Scientist: The target is a CoA-binding protein from Actinomycetota, possibly a single domain of it: MEFHDPEVIKSILTHYRSWAIVGASASQSRPSHGVMRFLDSLGYQVIPINPNGNEVLGKKCFPSLTAASSEYDIEVVDVFRKPSEVEAIALEAIAIGARAIWFQLGVVNTSAANTAKNGGLQVVMDTCPLIEIPKLGLSFDSWDKSSVQDKLRSTEEF

The starting minibinder is: QSERERRRERRLYRILMRLVRLAVRNYKETGSPKLLDMVLAIIARENPEKYEEYKREMEELVGQ

Predicted starting complex, target first:
């Protein structure tokens, strides 16, 4: 499967801390909730994106990537949306200056993935950190949860 | 507060114009208006007050 390179997967998981979760849900029965909980427990900065939400896991929920990017330097865009909806998300991820986009299990759209790659992003598709972290044997022992700071955007230049 | 607001507005302008340029490039390469329409929807969501200005800019870029 394209966009499933273990080296790209490992690079994203080990180099980037700030993850925007598009399709975030407060409902514990939804996959996005479980993945957010997992990433948060490992010390990632988790930024929930949902136009209808207020708060998820004690974190302010933003209505869009663009809105969230005014407050956070978003590195990874993690997508829990229907495949028909993800092309606009890929464009938005490029425009806000993200470094990577991760289309979750069943979120398959090769056109959107190619658009993101051509826009300079690393791309992973049709998999999940819950699968890949143990599969790759990744350890976060040196990852200090208390030292992970919100990446606040305070000026037009950092 | 006013200076912070102006910085936010400039940043939003840069983001939305980057979207416009990406969509225009796609249209010129493929002939499909699909991404133009998607970007217009994003603009309407993110800055409804300036929607017509962005649409005019998009149309100008398409015509170049």
């Amino acid at each position: 499967m394209e966009f499933h390179d273990p080296e790209v997967i490992k690079s994203i998981l080990t180099h980037y801390r700030s993850w925007a979760i598009v399709g975030a849900s407060a409902s514990q029965s939804r996959p996005s909730h479980g993945v957010m909980r997992f990433l948060d427990s490992l010390g990632y900065q988790v930024i929930p994106i949902n136009p209808n939400g207020n708060e998820v896991l004690g974190k302010k929920c933003f209505p869009s990537l663009t809105a969230a990017s005014s407050e956070y330097d978003i590195e990874v865009v993690d997508v829990f949306r229907k495949p028909s909806e993800v092309e606009a998300i890929a464009l938005e991820a490029i425009a806000i200056g993200a470094r990577a986009i991760w289309f979750q299990l069943g979120v398959v759209n090769t056109s959107a993935a190619n658009t993101a790659k051509n826009g300079g992003l690393q791309v992973v598709m049709d998999t999940c950190p819950l699968i890949e972290i143990p599969k790759l044997g990744l350890s976060f022992d040196s990852w200090d949860k208390s030292s992970v700071q919100d990446k606040l955007r305070s000026t037009e230049e950092f | 507060q006013s200076e912070r607001e102006r910085r936010r507005e400039r940043r939003l302008y840069r983001i939305l114009m980057r979207l416009v340029r990406l969509a225009v490039r796609n249209y010129k390469e493929t002939g499909s208006p699909k991404l133009l329409d998607m970007v217009l929807a994003i603009i309407a969501r993110e800055n409804p007050e300036k929607y017509e200005e962005y649409k005019r800019e998009m149309e100008e870029l398409v015509g170049q």

Colleague: All structures and binding outcomes here are computed, and none is measured.

Scientist: The first step changes the binder's glutamate 46 to isoleucine. On helix 2, Glu46 hydrogen-bonds to the target's Ser64, touches Thr66 and sits near the like-charged Glu92. Would you expect this to help engagement?

Colleague: No, it should hinder it badly, and no reliable complex is predicted. Isoleucine removes the charge clash but cannot hydrogen-bond to Ser64, which may matter more. The starting design remains the reference.

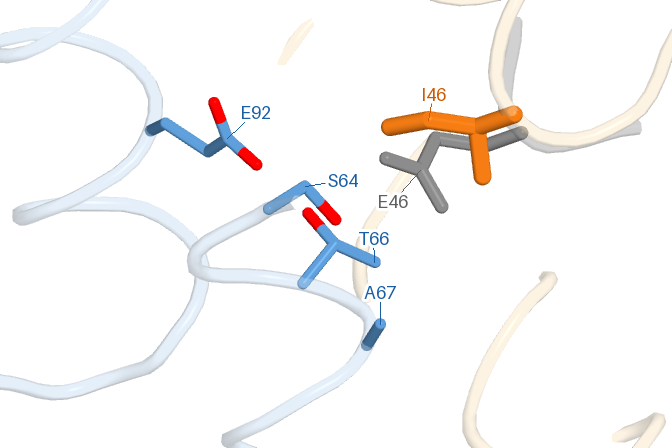
Glutamate 46 to isoleucine, overlaid on the earlier pose near the target's Ser64, Thr66 and Glu92, with the old side chain gray, the new orange and target residues blue. These views use one predicted model apiece and draw its polar contacts as dashes; the text goes by what most predictions agree on, which may be fewer bonds.

Scientist: Next, on helix 1, come isoleucine 15 to arginine and leucine 22 to isoleucine. Ile15 rests against the target's Thr66 and Ile96, and Leu22 against Leu91 and Ile94. A weaker or stronger partner?

Colleague: Much weaker, the prediction suggests, with no dependable placement. A charge in a largely nonpolar patch is a plausible cause, but the edits cannot be separated.

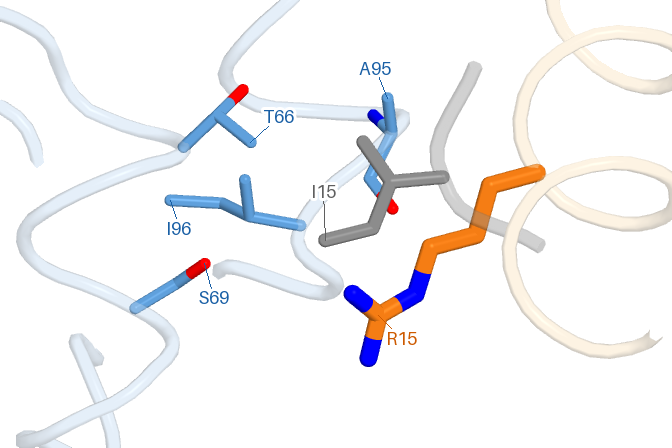
Isoleucine 15 to arginine, with the target's Thr66, Ala95 and Ile96.

Scientist: Assess arginine 45 to histidine with glutamate 46 to asparagine. Arg45 forms a salt bridge with the target's Glu92, while Glu46 holds Ser64.

Colleague: Predicted affinity falls steeply, and the binding position becomes uncertain. Both replacements are shorter and largely uncharged, so either polar link could be lost.

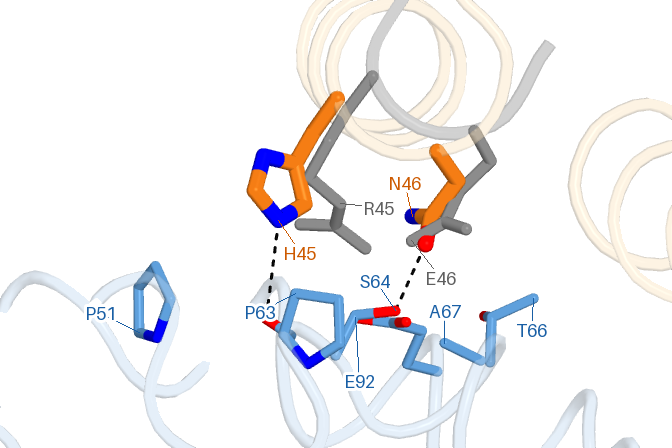
Arginine 45 to histidine and glutamate 46 to asparagine, near the target's Ser64, Thr66 and Glu92.

Scientist: Would arginine 14 to glutamate with arginine 45 to leucine help? Arg14, on helix 1, has no consistent target contact, whereas Arg45 pairs with the target's Glu92.

Colleague: No, they should hinder engagement greatly, and no trustworthy complex emerges. Leucine cannot form that salt bridge, though the added negative charge at 14 may also hurt against this acidic surface.

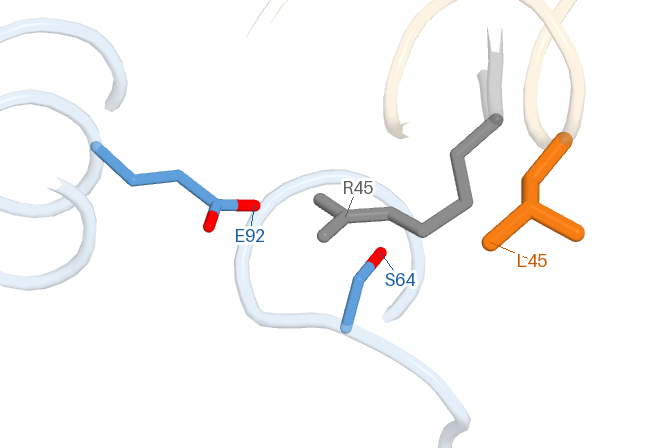
Arginine 45 to leucine, beside the target's Ser64 and Glu92.

Scientist: Take glutamate 46 to asparagine alone, changing the partner of the target's Ser64. Weaker or stronger?

Colleague: Far weaker in the prediction, again without a settled pose. This edit suffices for a large loss, leaving the earlier histidine's effect unknown. Asparagine can hydrogen-bond, so glutamate's reach or charge probably matters.

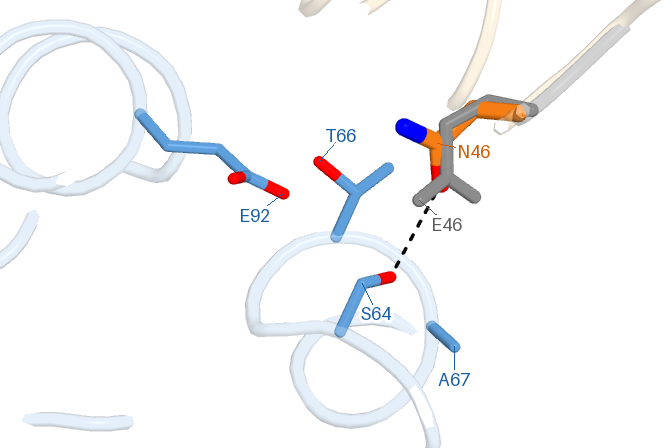
Glutamate 46 to asparagine, with the target's Ser64, Thr66 and Glu92.

Scientist: Now leucine 12 to isoleucine and arginine 18 to proline, both on helix 1. Leu12 grazes the target's Thr66. Arg18 lies against Ile94 and Ala95, hydrogen-bonding to the Ile94 backbone. Is affinity likely to rise or fall?

Colleague: It is expected to fall sharply, with no credible docking. Proline is the likelier culprit, since it disrupts helices and cannot donate that bond, but neither edit is tested alone.

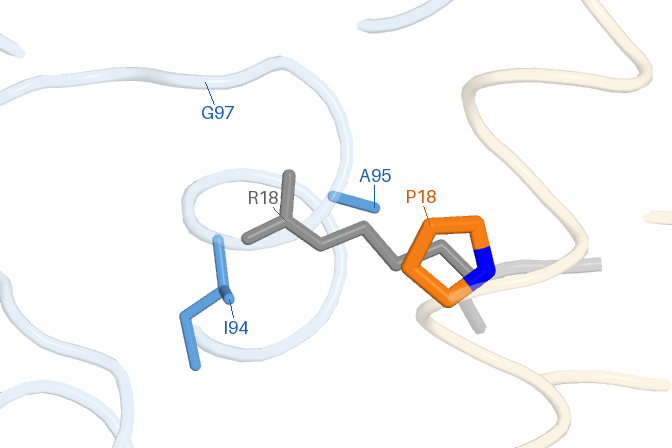
Arginine 18 to proline, overlaid on the earlier pose near the target's Ile94 and Ala95.

Scientist: Would arginine 14 to tyrosine help? Arg14 has no regular partner on the target.

Colleague: No, predicted engagement seems unaffected. Tyr14 meets the target's terminal Phe158, as the binder's Arg11 now does too. A chain end may be too mobile for this to add much. The reference stays.

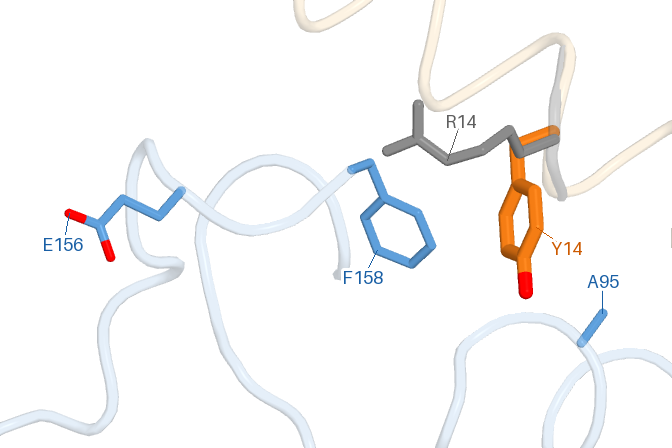
Arginine 14 to tyrosine, with the target's Ala95, Glu156 and Phe158.

Scientist: Consider leucine 19 to glutamate with isoleucine 42 to valine. Leu19, on helix 1, covers the target's Leu91 and Ala95. Ile42, on helix 2, brushes Ala88 and Glu92. Weaker or stronger?

Colleague: Much weaker, as modelled, and the binder finds no definite position. Burying a carboxylate against nonpolar residues near the target's Glu92 would be costly, though the valine may contribute.

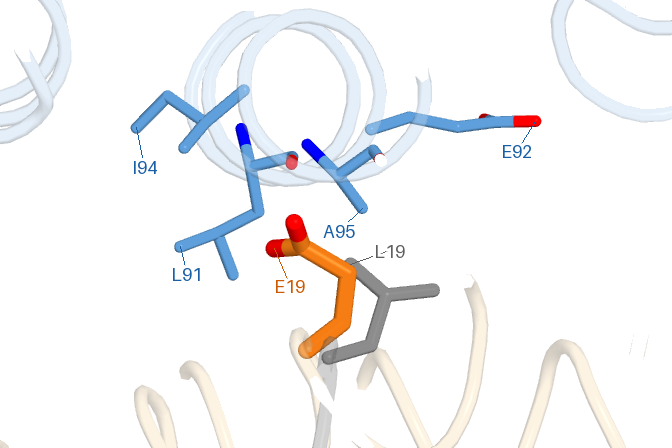
Leucine 19 to glutamate, overlaid on the earlier pose near the target's Leu91, Glu92 and Ala95.

Scientist: Assess methionine 38 to isoleucine. On helix 2, Met38 leans on the target's Glu87 and Ala88.

Colleague: A large gain in affinity is predicted, and this becomes the reference. Ile38 keeps those contacts and adds the target's Leu91, which the binder's Leu22 lets go. A stiffer, branched side chain probably fits this helical surface more snugly.

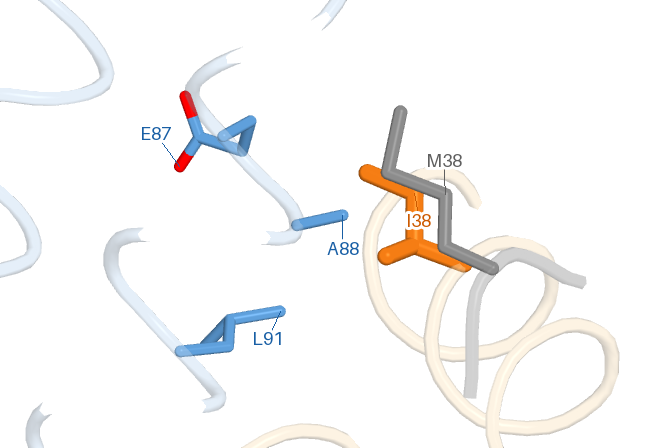
Methionine 38 to isoleucine, with the target's Glu87, Ala88 and Leu91.

Scientist: Would arginine 11 to phenylalanine help? On helix 1, Arg11 hydrogen-bonds to the side chain and backbone of the target's Ser69 and touches the like-charged Arg153.

Colleague: No, computed engagement is about the same. Phe11 contacts the target's Ser69, Ser70, Arg153 and Phe158. Broader packing and relief of repulsion may just offset the lost hydrogen bonds. The edit is not kept.

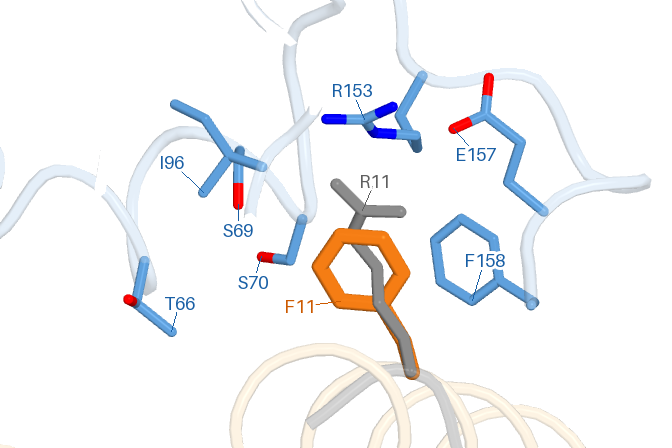
Arginine 11 to phenylalanine, with the target's Ser69, Ser70, Arg153 and Phe158.

Scientist: Suppose arginine 11 to phenylalanine comes with arginine 7 to phenylalanine. Arg7, a helical turn earlier, bonds to the backbone of the target's Glu156 and touches Phe158. Weaker or stronger?

Colleague: Stronger, the prediction indicates, and both edits enter the reference. Phe7 meets the target's Ser70, Arg153, Thr155 and Phe158, while Phe11 sits as in the previous step. The rings may form a shared surface for the target's tail. Adding Phe7 makes the difference, but it may need Phe11.

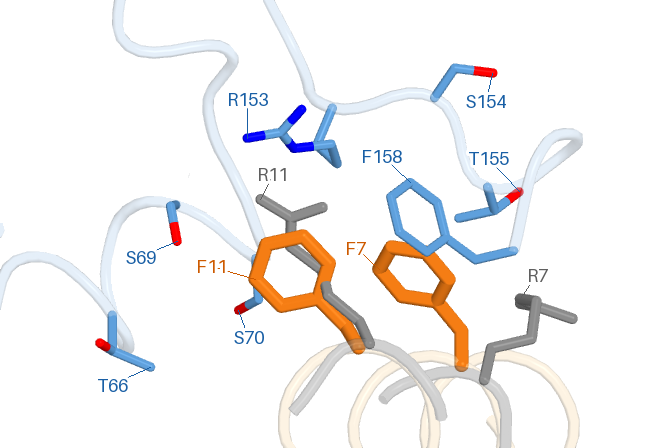
Arginines 7 and 11 to phenylalanine, with the target's Ser69, Ser70, Arg153, Thr155 and Phe158.

Scientist: Assess glutamate 46 to arginine. Glu46 still bonds to the target's Ser64, close to the acidic Glu92.

Colleague: It is predicted to lose much of its affinity. Arg46 forms a salt bridge with the target's Glu92 and touches Ser64 without hydrogen-bonding. The binder's Arg45 loses its own bridge to Glu92 and Phe7 leaves the target's Arg153, although the binder's Lys34 pairs with Glu87. Apparently the new bridge merely displaces an old one while the serine bond is sacrificed.

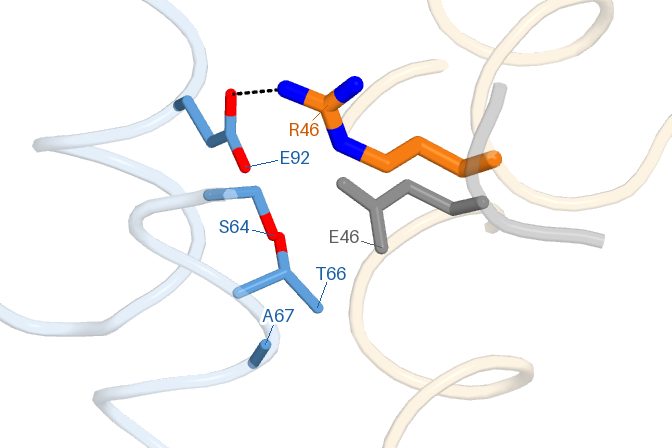
Glutamate 46 to arginine, with the target's Ser64, Thr66 and Glu92.

Scientist: Would leucine 35 to tyrosine help? On helix 2, Leu35 lies against the target's Glu87 and Leu91.

Colleague: Yes, it should help, and it joins the reference. Tyr35 keeps both contacts and reaches the target's Thr115, touching and hydrogen-bonding to it. The binder's Lys34 gains a salt bridge to Glu87, while Ile38 loses touch with that glutamate. The ring's longer reach plausibly extends the interface.

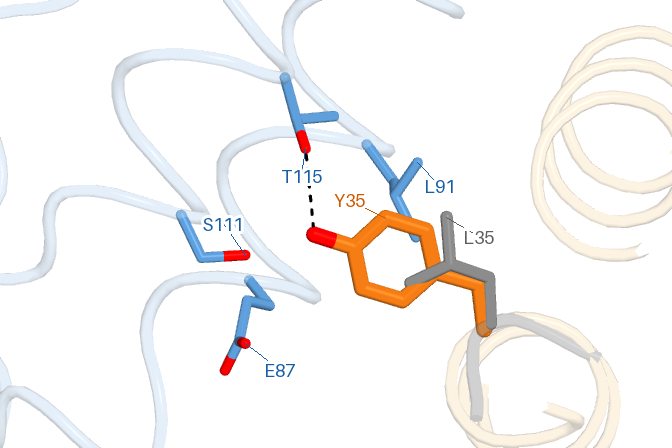
Leucine 35 to tyrosine, with the target's Glu87, Leu91 and Thr115.

Scientist: What about glutamate 46 to proline, at the contact with the target's Ser64 and Thr66? Weaker or stronger?

Colleague: Far weaker, by prediction. Pro46 makes no lasting target contact, and the binder's Arg45 loses its bridge to Glu92. As with the other replacements, the Ser64 bond probably matters, and proline may also distort helix 2.

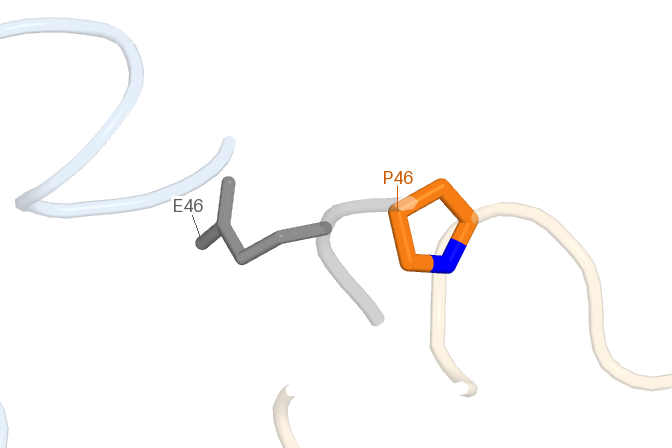
Glutamate 46 to proline, with the old binder overlaid on the new pose and no target residue near enough to draw.

Scientist: Assess phenylalanine 7 to valine with phenylalanine 11 to methionine. Both rings touch the target's Arg153 and Phe158; Phe7 also meets Thr155, and Phe11 meets Ser69 and Ser70.

Colleague: Predicted affinity probably holds, and the reference stays. Val7 has no stable contact, and Met11 retains only the target's Ser70. The contacts don't explain why so little changes, but the rings seem dispensable.

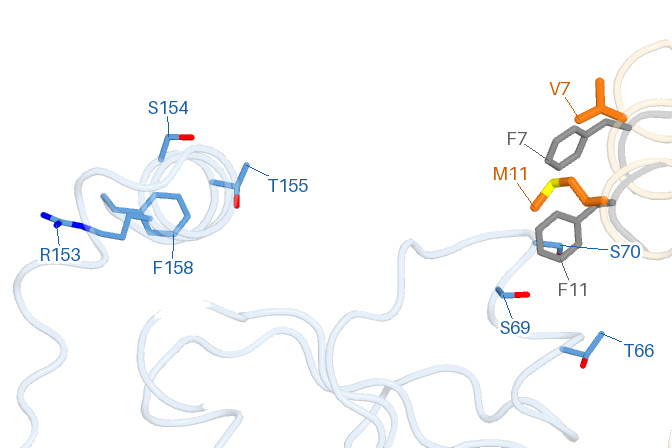
Phenylalanine 7 to valine and phenylalanine 11 to methionine, near the target's Ser70, Arg153 and Phe158.

Scientist: Would arginine 14 to leucine with leucine 19 to lysine help? Arg14 now touches the target's Phe158, and Leu19 contacts Leu91, Glu92 and Ala95.

Colleague: No, they should hinder engagement severely, with no convincing complex predicted. Either charge at 19 has now accompanied a large loss, suggesting a need for a nonpolar residue, though neither is tested alone.

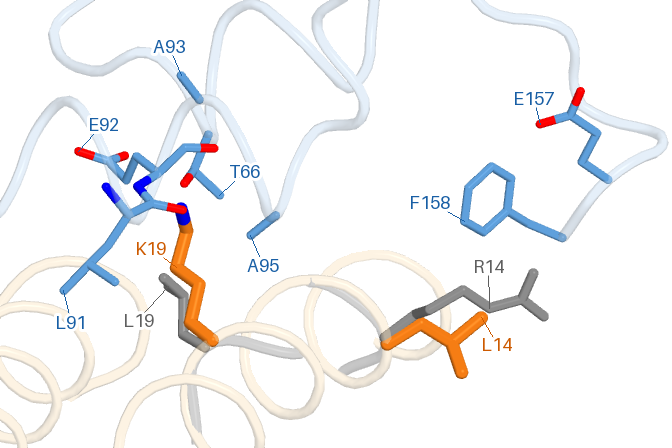
Arginine 14 to leucine and leucine 19 to lysine, overlaid on the earlier pose near the target's Leu91, Ala95 and Phe158.

Scientist: Next is arginine 4 to tyrosine. Early in helix 1, Arg4 only skims the target's Ser70 and Thr155. Weaker or stronger?

Colleague: Apparently neither, in the prediction, so it is not kept. Tyr4 just grazes the target's Glu71, and the binder's Phe7 slips off Arg153. Position 4 seems too peripheral to matter much.

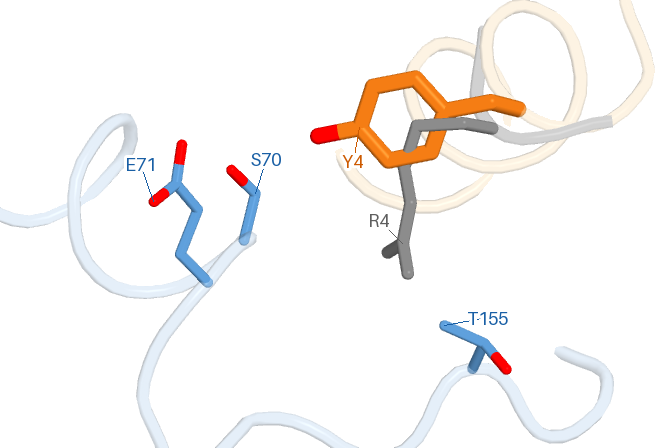
Arginine 4 to tyrosine, with the target's Ser70, Glu71 and Thr155.

Scientist: Assess tyrosine 35 to tryptophan. Tyr35 touches the target's Glu87, Leu91 and Thr115, hydrogen-bonding to the threonine.

Colleague: Computed affinity holds about level, and tyrosine stays. Trp35 keeps the target's Leu91 and Thr115 but loses Glu87 and the hydrogen bond. The binder's Ile38 regains Glu87, Lys34 loses its bridge, and Leu22 leaves the target's Leu91. Aromatic reach may therefore matter more than the hydroxyl.

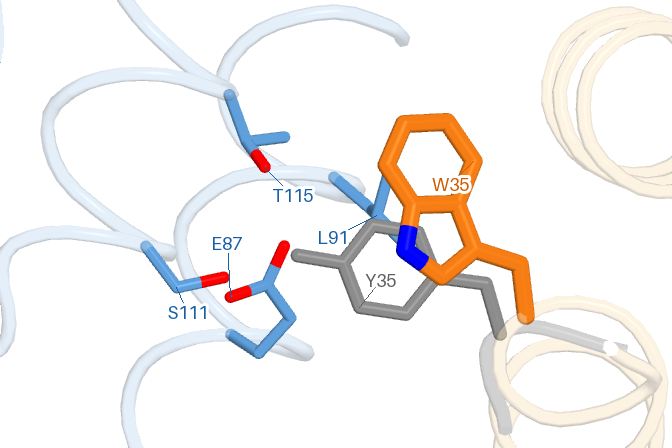
Tyrosine 35 to tryptophan, with the target's Glu87, Leu91 and Thr115.

Scientist: Would returning phenylalanines 7 and 11 to arginine help? Between them, the rings cover the target's Ser69, Ser70, Arg153, Thr155 and Phe158.

Colleague: No, predicted engagement seems unaffected, and the reference stands. Arg7 hydrogen-bonds along the target's backbone from Thr155 to Phe158. Arg11 bonds to Ser69 again, beside the like-charged Arg153. Polar bonds may substitute for ring packing, which casts doubt on how much the phenylalanines add once Tyr35 is present.

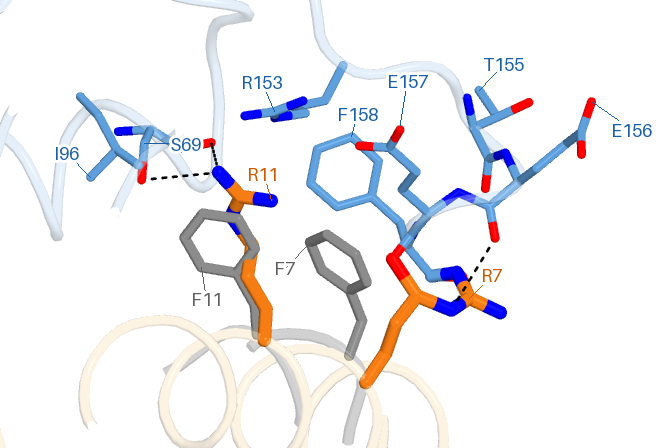
Phenylalanines 7 and 11 to arginine, with the target's Ser69, Arg153 and Thr155 to Phe158.

Scientist: Which design is best overall?

Colleague: The one carrying arginines 7 and 11 to phenylalanine, leucine 35 to tyrosine and methionine 38 to isoleucine. It is predicted to bind far better than the start, with a confidently modelled interface: QSERERFRERFLYRILMRLVRLAVRNYKETGSPKYLDIVLAIIARENPEKYEEYKREMEELVGQ

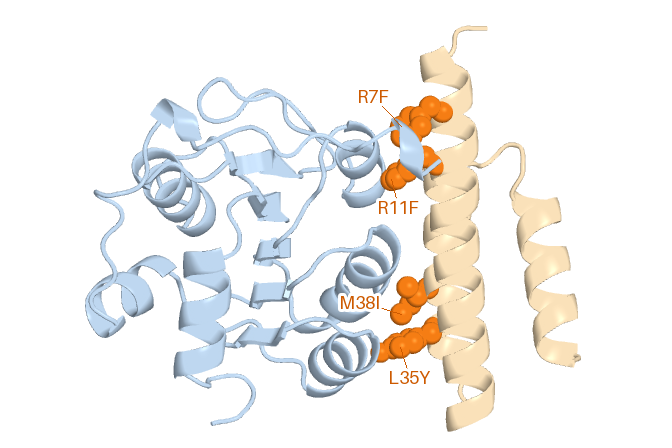
The final complex, with the target pale blue, the binder pale orange and side chains that differ from the start as orange spheres.

Scientist: What does this target want from a binder?

Colleague: The predictions favor nonpolar cover for the target's helical face from Ala88 to Ile96, supplied by the binder's Ile15, Leu19, Leu22 and Ile38. Isoleucine at 38 gives the largest gain, and a large aromatic at 35 extends the contact to the target's Thr115.

At the rim, they favor keeping the binder's Glu46 on the target's Ser64, despite the nearby like charge. Arg45 on the target's Glu92 and Arg18 on the backbone near Ala95 also look worth keeping, though the evidence there is indirect. Binder positions 4, 7 and 11 tolerate varied side chains.

They disfavor every tested replacement of Glu46 and, judging from paired edits, charges at 15 or 19 and proline within helix 1.